# Fitting a minibinder to a DUF2288 protein

A phenylalanine sits on a helix of this target, a DUF2288 domain-containing protein from Burkholderiales, with an arginine and a histidine just after it. A helical minibinder of 93 residues is modelled against that helix and the surrounding surface. All structures and binding outcomes here are computational estimates, and none has been measured.

Target sequence: MSKLQLTATDILRSRLNQETARLPFAELFRHFAAGSVVLVADGLDLVEVAVQFSQDNKTQVAQWMESGKIARASDQDAQKWVDQAQELWAVVVSPWVLVQENKASA

Starting binder: SRRSLREELRDEFFVDPDEIDKYREAFFRVFSPRMSEEQADLFEELIDRVREELRRRDGFDPERLQDLFARFIEAVINGNEELMEELVEQLAQ

Folding the sequences together gives this model.
Amino acid sequence: MSKLQLTATDILRSRLNQETARLPFAELFRHFAAGSVVLVADGLDLVEVAVQFSQDNKTQVAQWMESGKIARASDQDAQKWVDQAQELWAVVVSPWVLVQENKASA
Amino acid sequence: SRRSLREELRDEFFVDPDEIDKYREAFFRVFSPRMSEEQADLFEELIDRVREELRRRDGFDPERLQDLFARFIEAVINGNEELMEELVEQLAQ
Repeated sequence: MSKLQLTATDILRSRLNQETARLPFAELFRHFAAGSVVLVADGLDLVEVAVQFSQDNKTQVAQWMESGKIARASDQDAQKWVDQAQELWAVVVSPWVLVQENKASA
Repeated sequence: SRRSLREELRDEFFVDPDEIDKYREAFFRVFSPRMSEEQADLFEELIDRVREELRRRDGFDPERLQDLFARFIEAVINGNEELMEELVEQLAQ
């Protein structure tokens, strides 16, 4: 792919990886209420999904939504996270907050 | 990092009254099985005080409000009514 140099995508991926953090759902509740929290399924790499959101890849995002691999967080998701005092892996790609329940990302 | 969330919150979601109404509605949808009548009253007081603070141009600080709301949600999750009261009083009116 690249000729031993970092591509713009590689730089973006590294930045999004550094910005990914584990946070209590309490810190994300406002974004959940606004409809901005997107749950990423265990089978996807949270950082790679963030790269595609950042690059405005509407086709890939739509495909993930249609297949159920990503979805806006539901009230049932939020109730579960509250009941478990859950921490989530999170990364912000404004206006979205992408979250994942598993710690196996990357 | 938590820095990304704070930068997101500077988009001033709570400047729009409709955003506050959405927050209130989501709070009750998620927390109604878990909260007492007293906790619900504290949340309503928080919302009322935030609306008043947003009406005042000089008092608004989005980062402070985000921290306050996050701590309030955590206090509800943990059943910490003393902290809930303390957080509401930080918006003293």

Each trial edits the incumbent, the best design so far, and is compared with it. Edits always refer to binder residues.

## The target's F29 helix and its surroundings

Binder Y23 lies against target F29, R30 and A33, while binder F31 touches target F29 and V82. What follows from Y23→R with F31→Y? The predicted effect is strongly negative. No reliable bound arrangement emerges, so there are no new contacts to inspect. Both edits add polarity around the target's phenylalanine, a possible cause, though their shares cannot be separated.

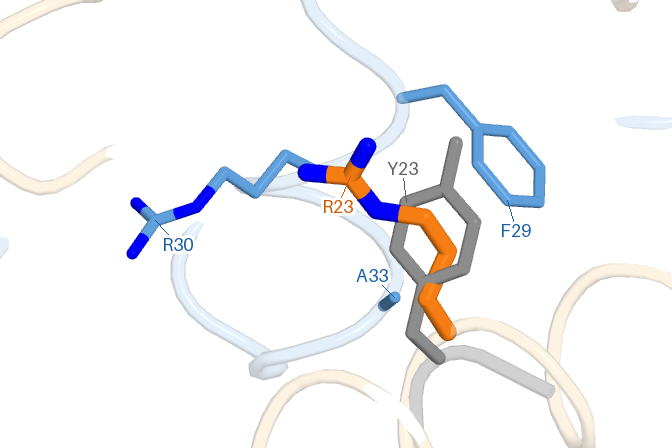
Y23→R near target F29, R30 and A33, with the old side chain gray, the new one orange and target residues blue. Dashes in these pictures mark polar contacts in a single prediction; some don't hold up in repeat predictions, and the text doesn't count them.

Binder R2 has no stable partner, and binder F14 rests on target R30. How do R2→Y and F14→E fare? The prediction is essentially unchanged, and the incumbent stays. Y2 reaches target L23 and hydrogen-bonds to E27, while E14 loses hold of the target. A gain may offset a loss, or neither may matter much.

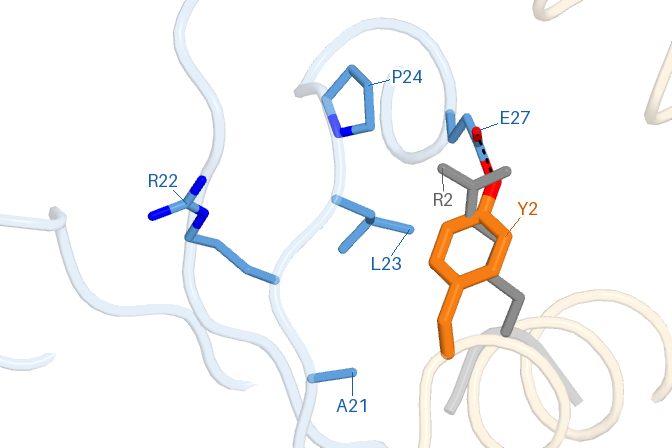
R2→Y beside target A21, R22, L23, P24 and E27.

What if Y23→R, again replacing the ring on target F29, R30 and A33, is paired with E74→K, where the glutamate only grazes target A26? This design comes out behind in the prediction. K74 finds no partner. R23 loses target F29 and places its positive charge near target R30, so poorer packing and repulsion are plausible causes.

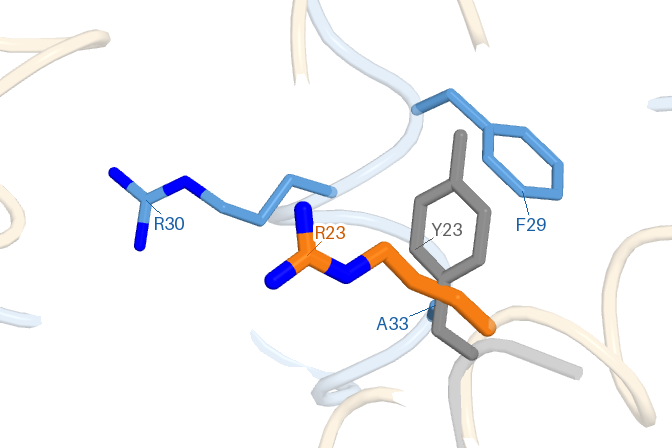
Y23→R with target F29, R30 and A33.

## The binder's first helix and the nearby face

Binder S4 makes no lasting contact, and binder K22 just brushes target A33. Do S4→L and K22→R change anything? The pair is superior by the score and becomes the incumbent. L4 lies against target Q18 and E19, whereas R22 remains marginal. Binder S1 also gains a backbone hydrogen bond with target Q18, and binder R2 bonds to the backbone of target R22. Leucine may settle the start of the helix against the carbon portions of these polar side chains, but it is not tested alone.

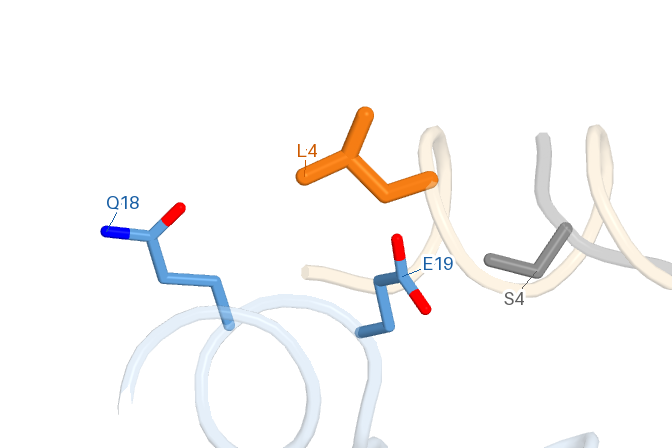
S4→L beside target Q18 and E19, with the old binder laid onto the new pose.

Binder R6 touches target L23 and forms a salt bridge with E27, while binder F13 leans on target R30. Where do R6→Q and F13→M lead? The computed outcome is level, and neither edit is kept. Q6 retains L23 and hydrogen-bonds to E27, and M13 still meets R30. A neutral polar group appears able to stand in for the charge.

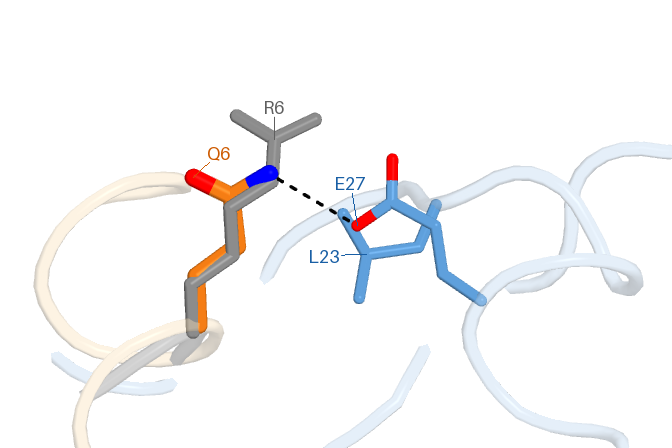
R6→Q next to target L23 and E27.

Binder F27 contacts target F29, and binder E74 skims target A26. What about F27→L with E74→D? Together they are expected to hurt badly. L27 still touches F29, and D74 has no partner. Elsewhere, binder E19 loses its salt bridge to target R30, and binder V30 loses target F32. The interface may have shifted, but the local contacts do not explain so large a drop.

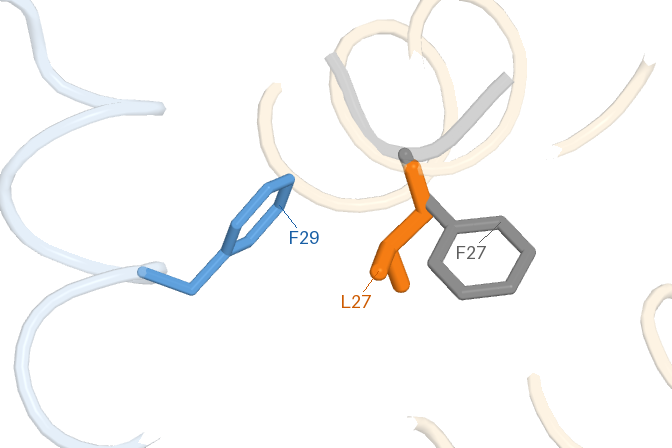
F27→L against target F29.

Binder R6 meets target L23 and E27, F13 meets target R30, and I73 covers target A26 and F29. How does the combination R6→T, F13→I and I73→T do? It is inferior by the score. T6 and I13 hardly reach the target, and the bridge to E27 disappears. T73 keeps both neighbors but brings a hydroxyl to a nonpolar patch. Shorter reach and added polarity could each contribute.

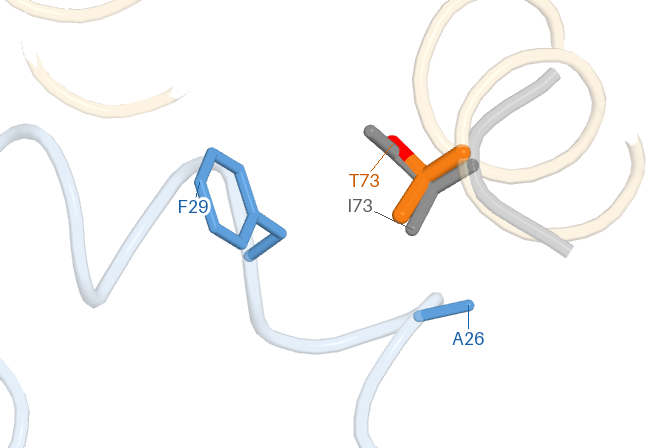
I73→T with target A26 and F29.

Binder L5 nestles among target A21, L23, A90 and V91. Binder R29 forms a salt bridge with target D75 and a backbone hydrogen bond to Q79, and E74 lies at the edge of target A26. What results from L5→R, R29→L and E74→Y? The design falls far behind in the prediction. Y74 gains target P24 and A26, but L29 gives up the salt bridge and R5 has no steady contact. A charge is poorly suited to the hydrophobic patch that L5 fills, making it a likely contributor.

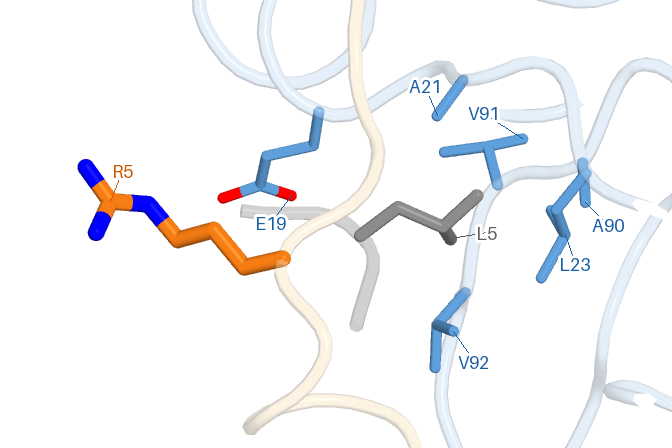
L5→R near target A21, L23, A90 and V91.

## Around target D83, V92 and R30

Binder R34 touches target Q79 and pairs with the charge of D83, while binder I77 sits on target V82 and A85. What do R34→H and I77→F bring? Their predicted effect is negative. H34 scarcely reaches D83, F77 trades A85 for D83, and binder V30 loses target V82. The bulky ring may disturb the packing here, although the lost salt bridge is another candidate.

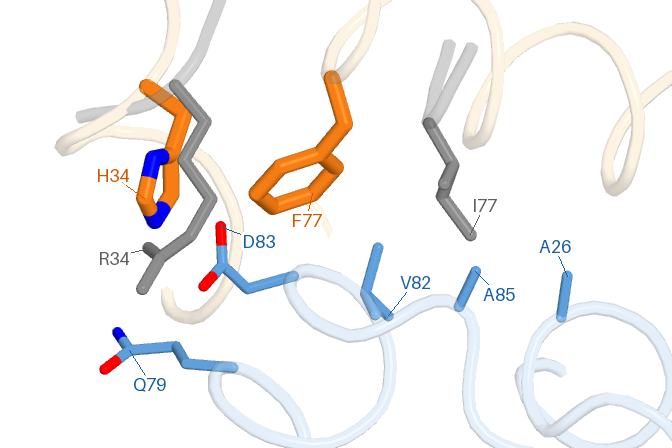
I77→F and R34→H around target Q79, V82, D83 and A85.

Binder E8 touches target V92 and E19, whose negative charge it shares. Binder E12 grazes target R30, and Y23 lies on target F29, R30 and A33. How does the design respond to E8→R, E12→D and Y23→F? It comes out ahead in the prediction, and all three edits enter the incumbent. R8 keeps both neighbors without the like-charge pairing. D12 touches target V92 and hydrogen-bonds to S94, while F23 preserves the tyrosine's contacts without its hydroxyl. Binder F13 also moves from target R30 to H31 and V92. Relieved repulsion and the new bond are reasonable explanations, but no edit can be credited alone.

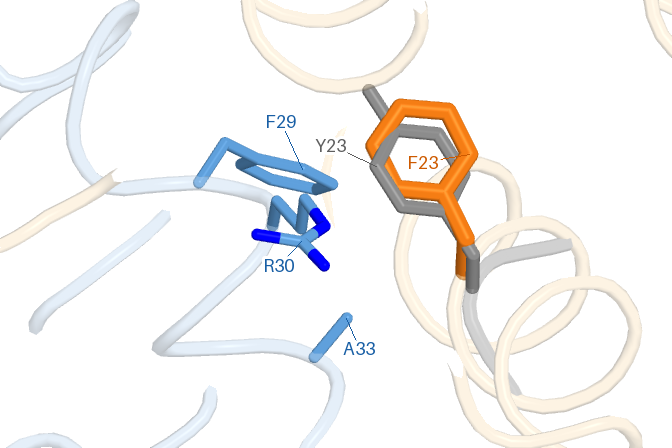
Y23→F against target F29, R30 and A33.

Binder R29 and R34 form salt bridges with target D75 and D83, respectively. What happens with R29→K and R34→S? The prediction hardly moves, and the incumbent stands. K29 still touches D75 without a bridge, and S34 loses contact. Both bridges therefore look dispensable here, which shifts suspicion toward I77→F in the earlier pairing with R34→H.

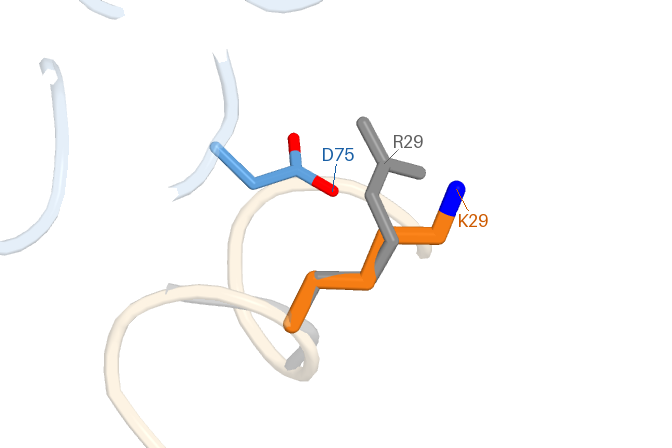
R29→K beside target D75.

Binder F13 now contacts target H31, V92, P95 and V97. Binder F31 meets target F29 and V82, and R34 pairs with target D83. What comes of F13→Y, F31→P and R34→K? The result is far inferior by the score. Y13 touches only target R30 and H31, and neither P31 nor K34 holds a contact. Proline is a natural suspect because it removes an aromatic contact and can disrupt the binder's second helix, though the other edits may share the cost.

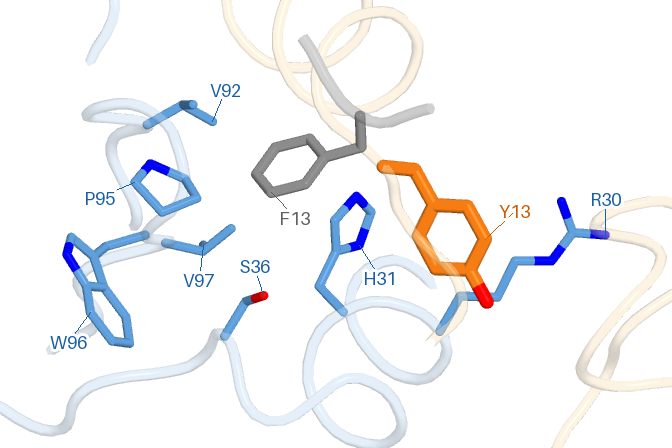
F13→Y near target R30, H31, V92, P95 and V97.

## Target Q18 to F32 and the facing binder helices

Binder S1 shares a backbone hydrogen bond with target Q18, R29 bridges to target D75, and A70 sits against target E27. Where do S1→V, R29→K and A70→N leave the design? The predicted effect is large and negative. V1 touches target Q18 and A21 but lacks the bond, K29 keeps D75 without the bridge, and N70 only brushes target A26 and E27. Binder D12 also loses target V92 and S94. Since R29→K appeared earlier with little net effect, the other two edits are likelier causes.

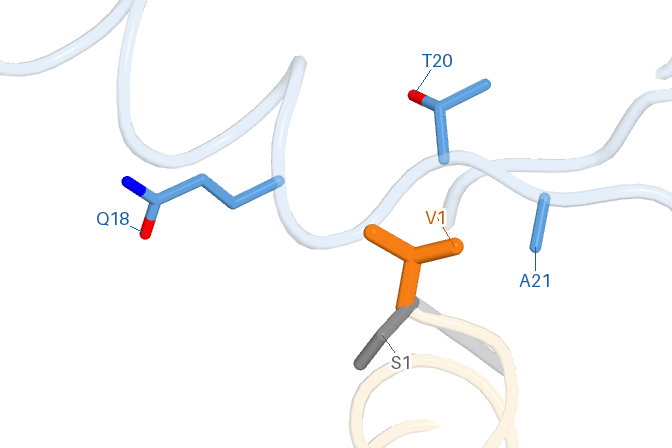
S1→V by target Q18, T20 and A21.

Binder R8 rests on target E19 and V92, and A70 on target E27. What is the effect of R8→Y with A70→L? These edits are expected to hurt. Y8 keeps both neighbors and hydrogen-bonds to E19, while L70 adds target A26. However, binder L4 loses target Q18 and E19, and binder D12 loses V92. The extra bulk may displace existing contacts.

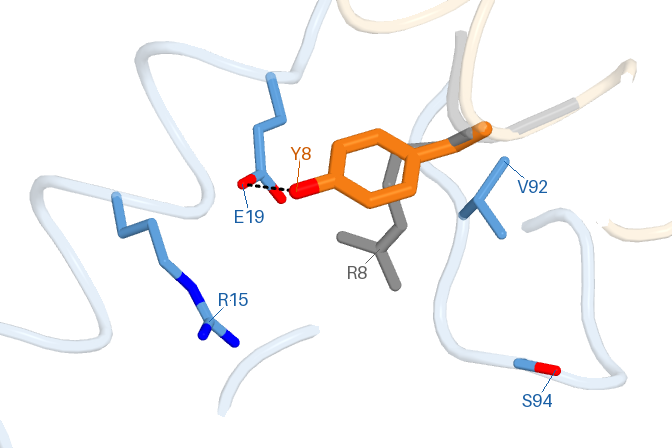
R8→Y with target R15, E19, V92 and S94.

Binder A26 fits against target F29, F32 and A33, F27 lightly touches target F29, and R8 lies on target E19 and V92. How do R8→I, A26→W and F27→A compare? They come out behind in the prediction. I8 keeps its neighbors and W26 adds target A78, but A27 loses contact. Farther away, binder L5 loses target V91, and binder L9 loses its backbone bond to target H31. Tryptophan may crowd a space suited to alanine, although the contacts do not settle the cause.

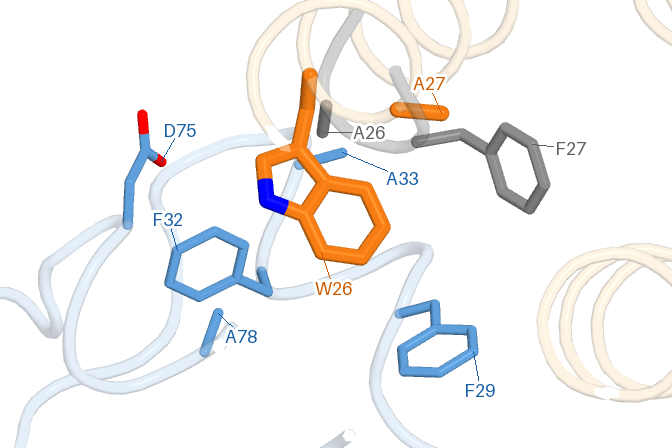
A26→W and F27→A near target F29, F32, A33 and A78.

Binder L9 touches target L28, H31, V92 and V97, D12 bonds to target S94, and F13 covers target H31, V92, P95 and V97. What do L9→V, D12→H and F13→Q do? The computed result is about even, so the incumbent remains. V9 retains L28 and H31, including a backbone bond to H31. H12 moves onto H31, and Q13 only skims target R30. Much contact vanishes at little predicted cost, which suggests that neither the S94 bond nor the ring at position 13 is essential.

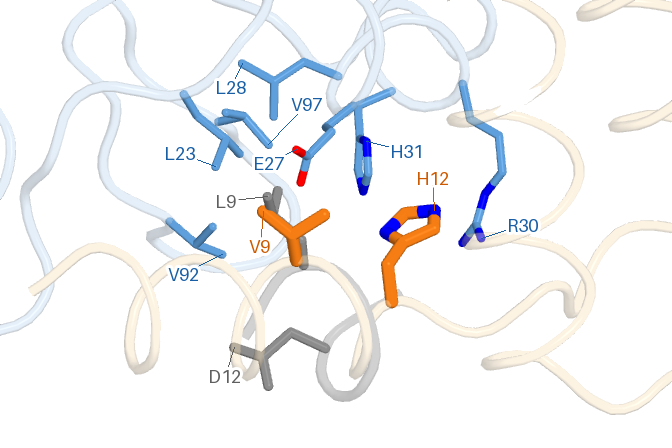
L9→V and D12→H near target L28, H31, V92 and V97.

## What this target wants from a binder

The best design carries S4→L, K22→R, E8→R, E12→D and Y23→F. It is superior to the start by the score, and its interface is predicted with confidence.

Final binder: SRRLLRERLRDDFFVDPDEIDRFREAFFRVFSPRMSEEQADLFEELIDRVREELRRRDGFDPERLQDLFARFIEAVINGNEELMEELVEQLAQ

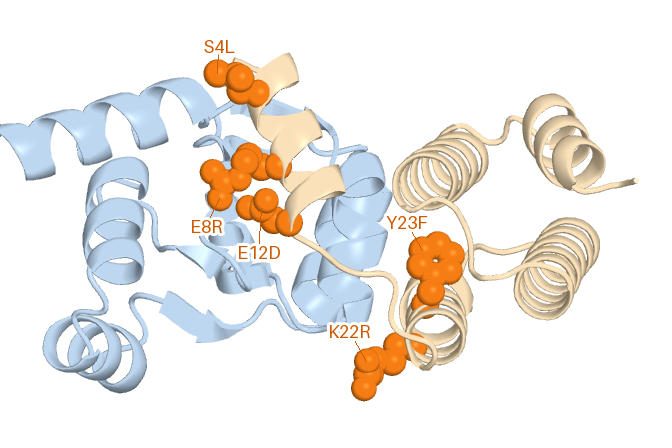
The final complex, with the target pale blue, the binder pale orange and side chains that differ from the start as orange spheres.

The predictions favor a hydrophobic surround for target F29, supplied by binder F23, A26, V30, F31 and I73, with I77 extending it onto target V82 and A85. An aromatic ring suits positions 23 and 31, and both designs that replace F27 fare poorly.

Along the binder's first helix, they favor L5 in the patch formed by target A21, L23, A90 and V91, with L4 against target Q18 and E19 and binder S1 bonded to the Q18 backbone. Arginine at position 8 suits the acidic target E19, and position 6 accepts arginine or glutamine reaching target E27. Binder positions 9, 12 and 13 tolerate some change, as do the salt bridges from positions 29 and 34.

The predictions argue against arginine at 5 or 23, tyrosine or proline at 31, and larger side chains at 26, 70 or 77. Because every trial combines edits, these preferences remain inferences. Across the trials, they favor preserving the fit of the hydrophobic patches over simply adding contacts.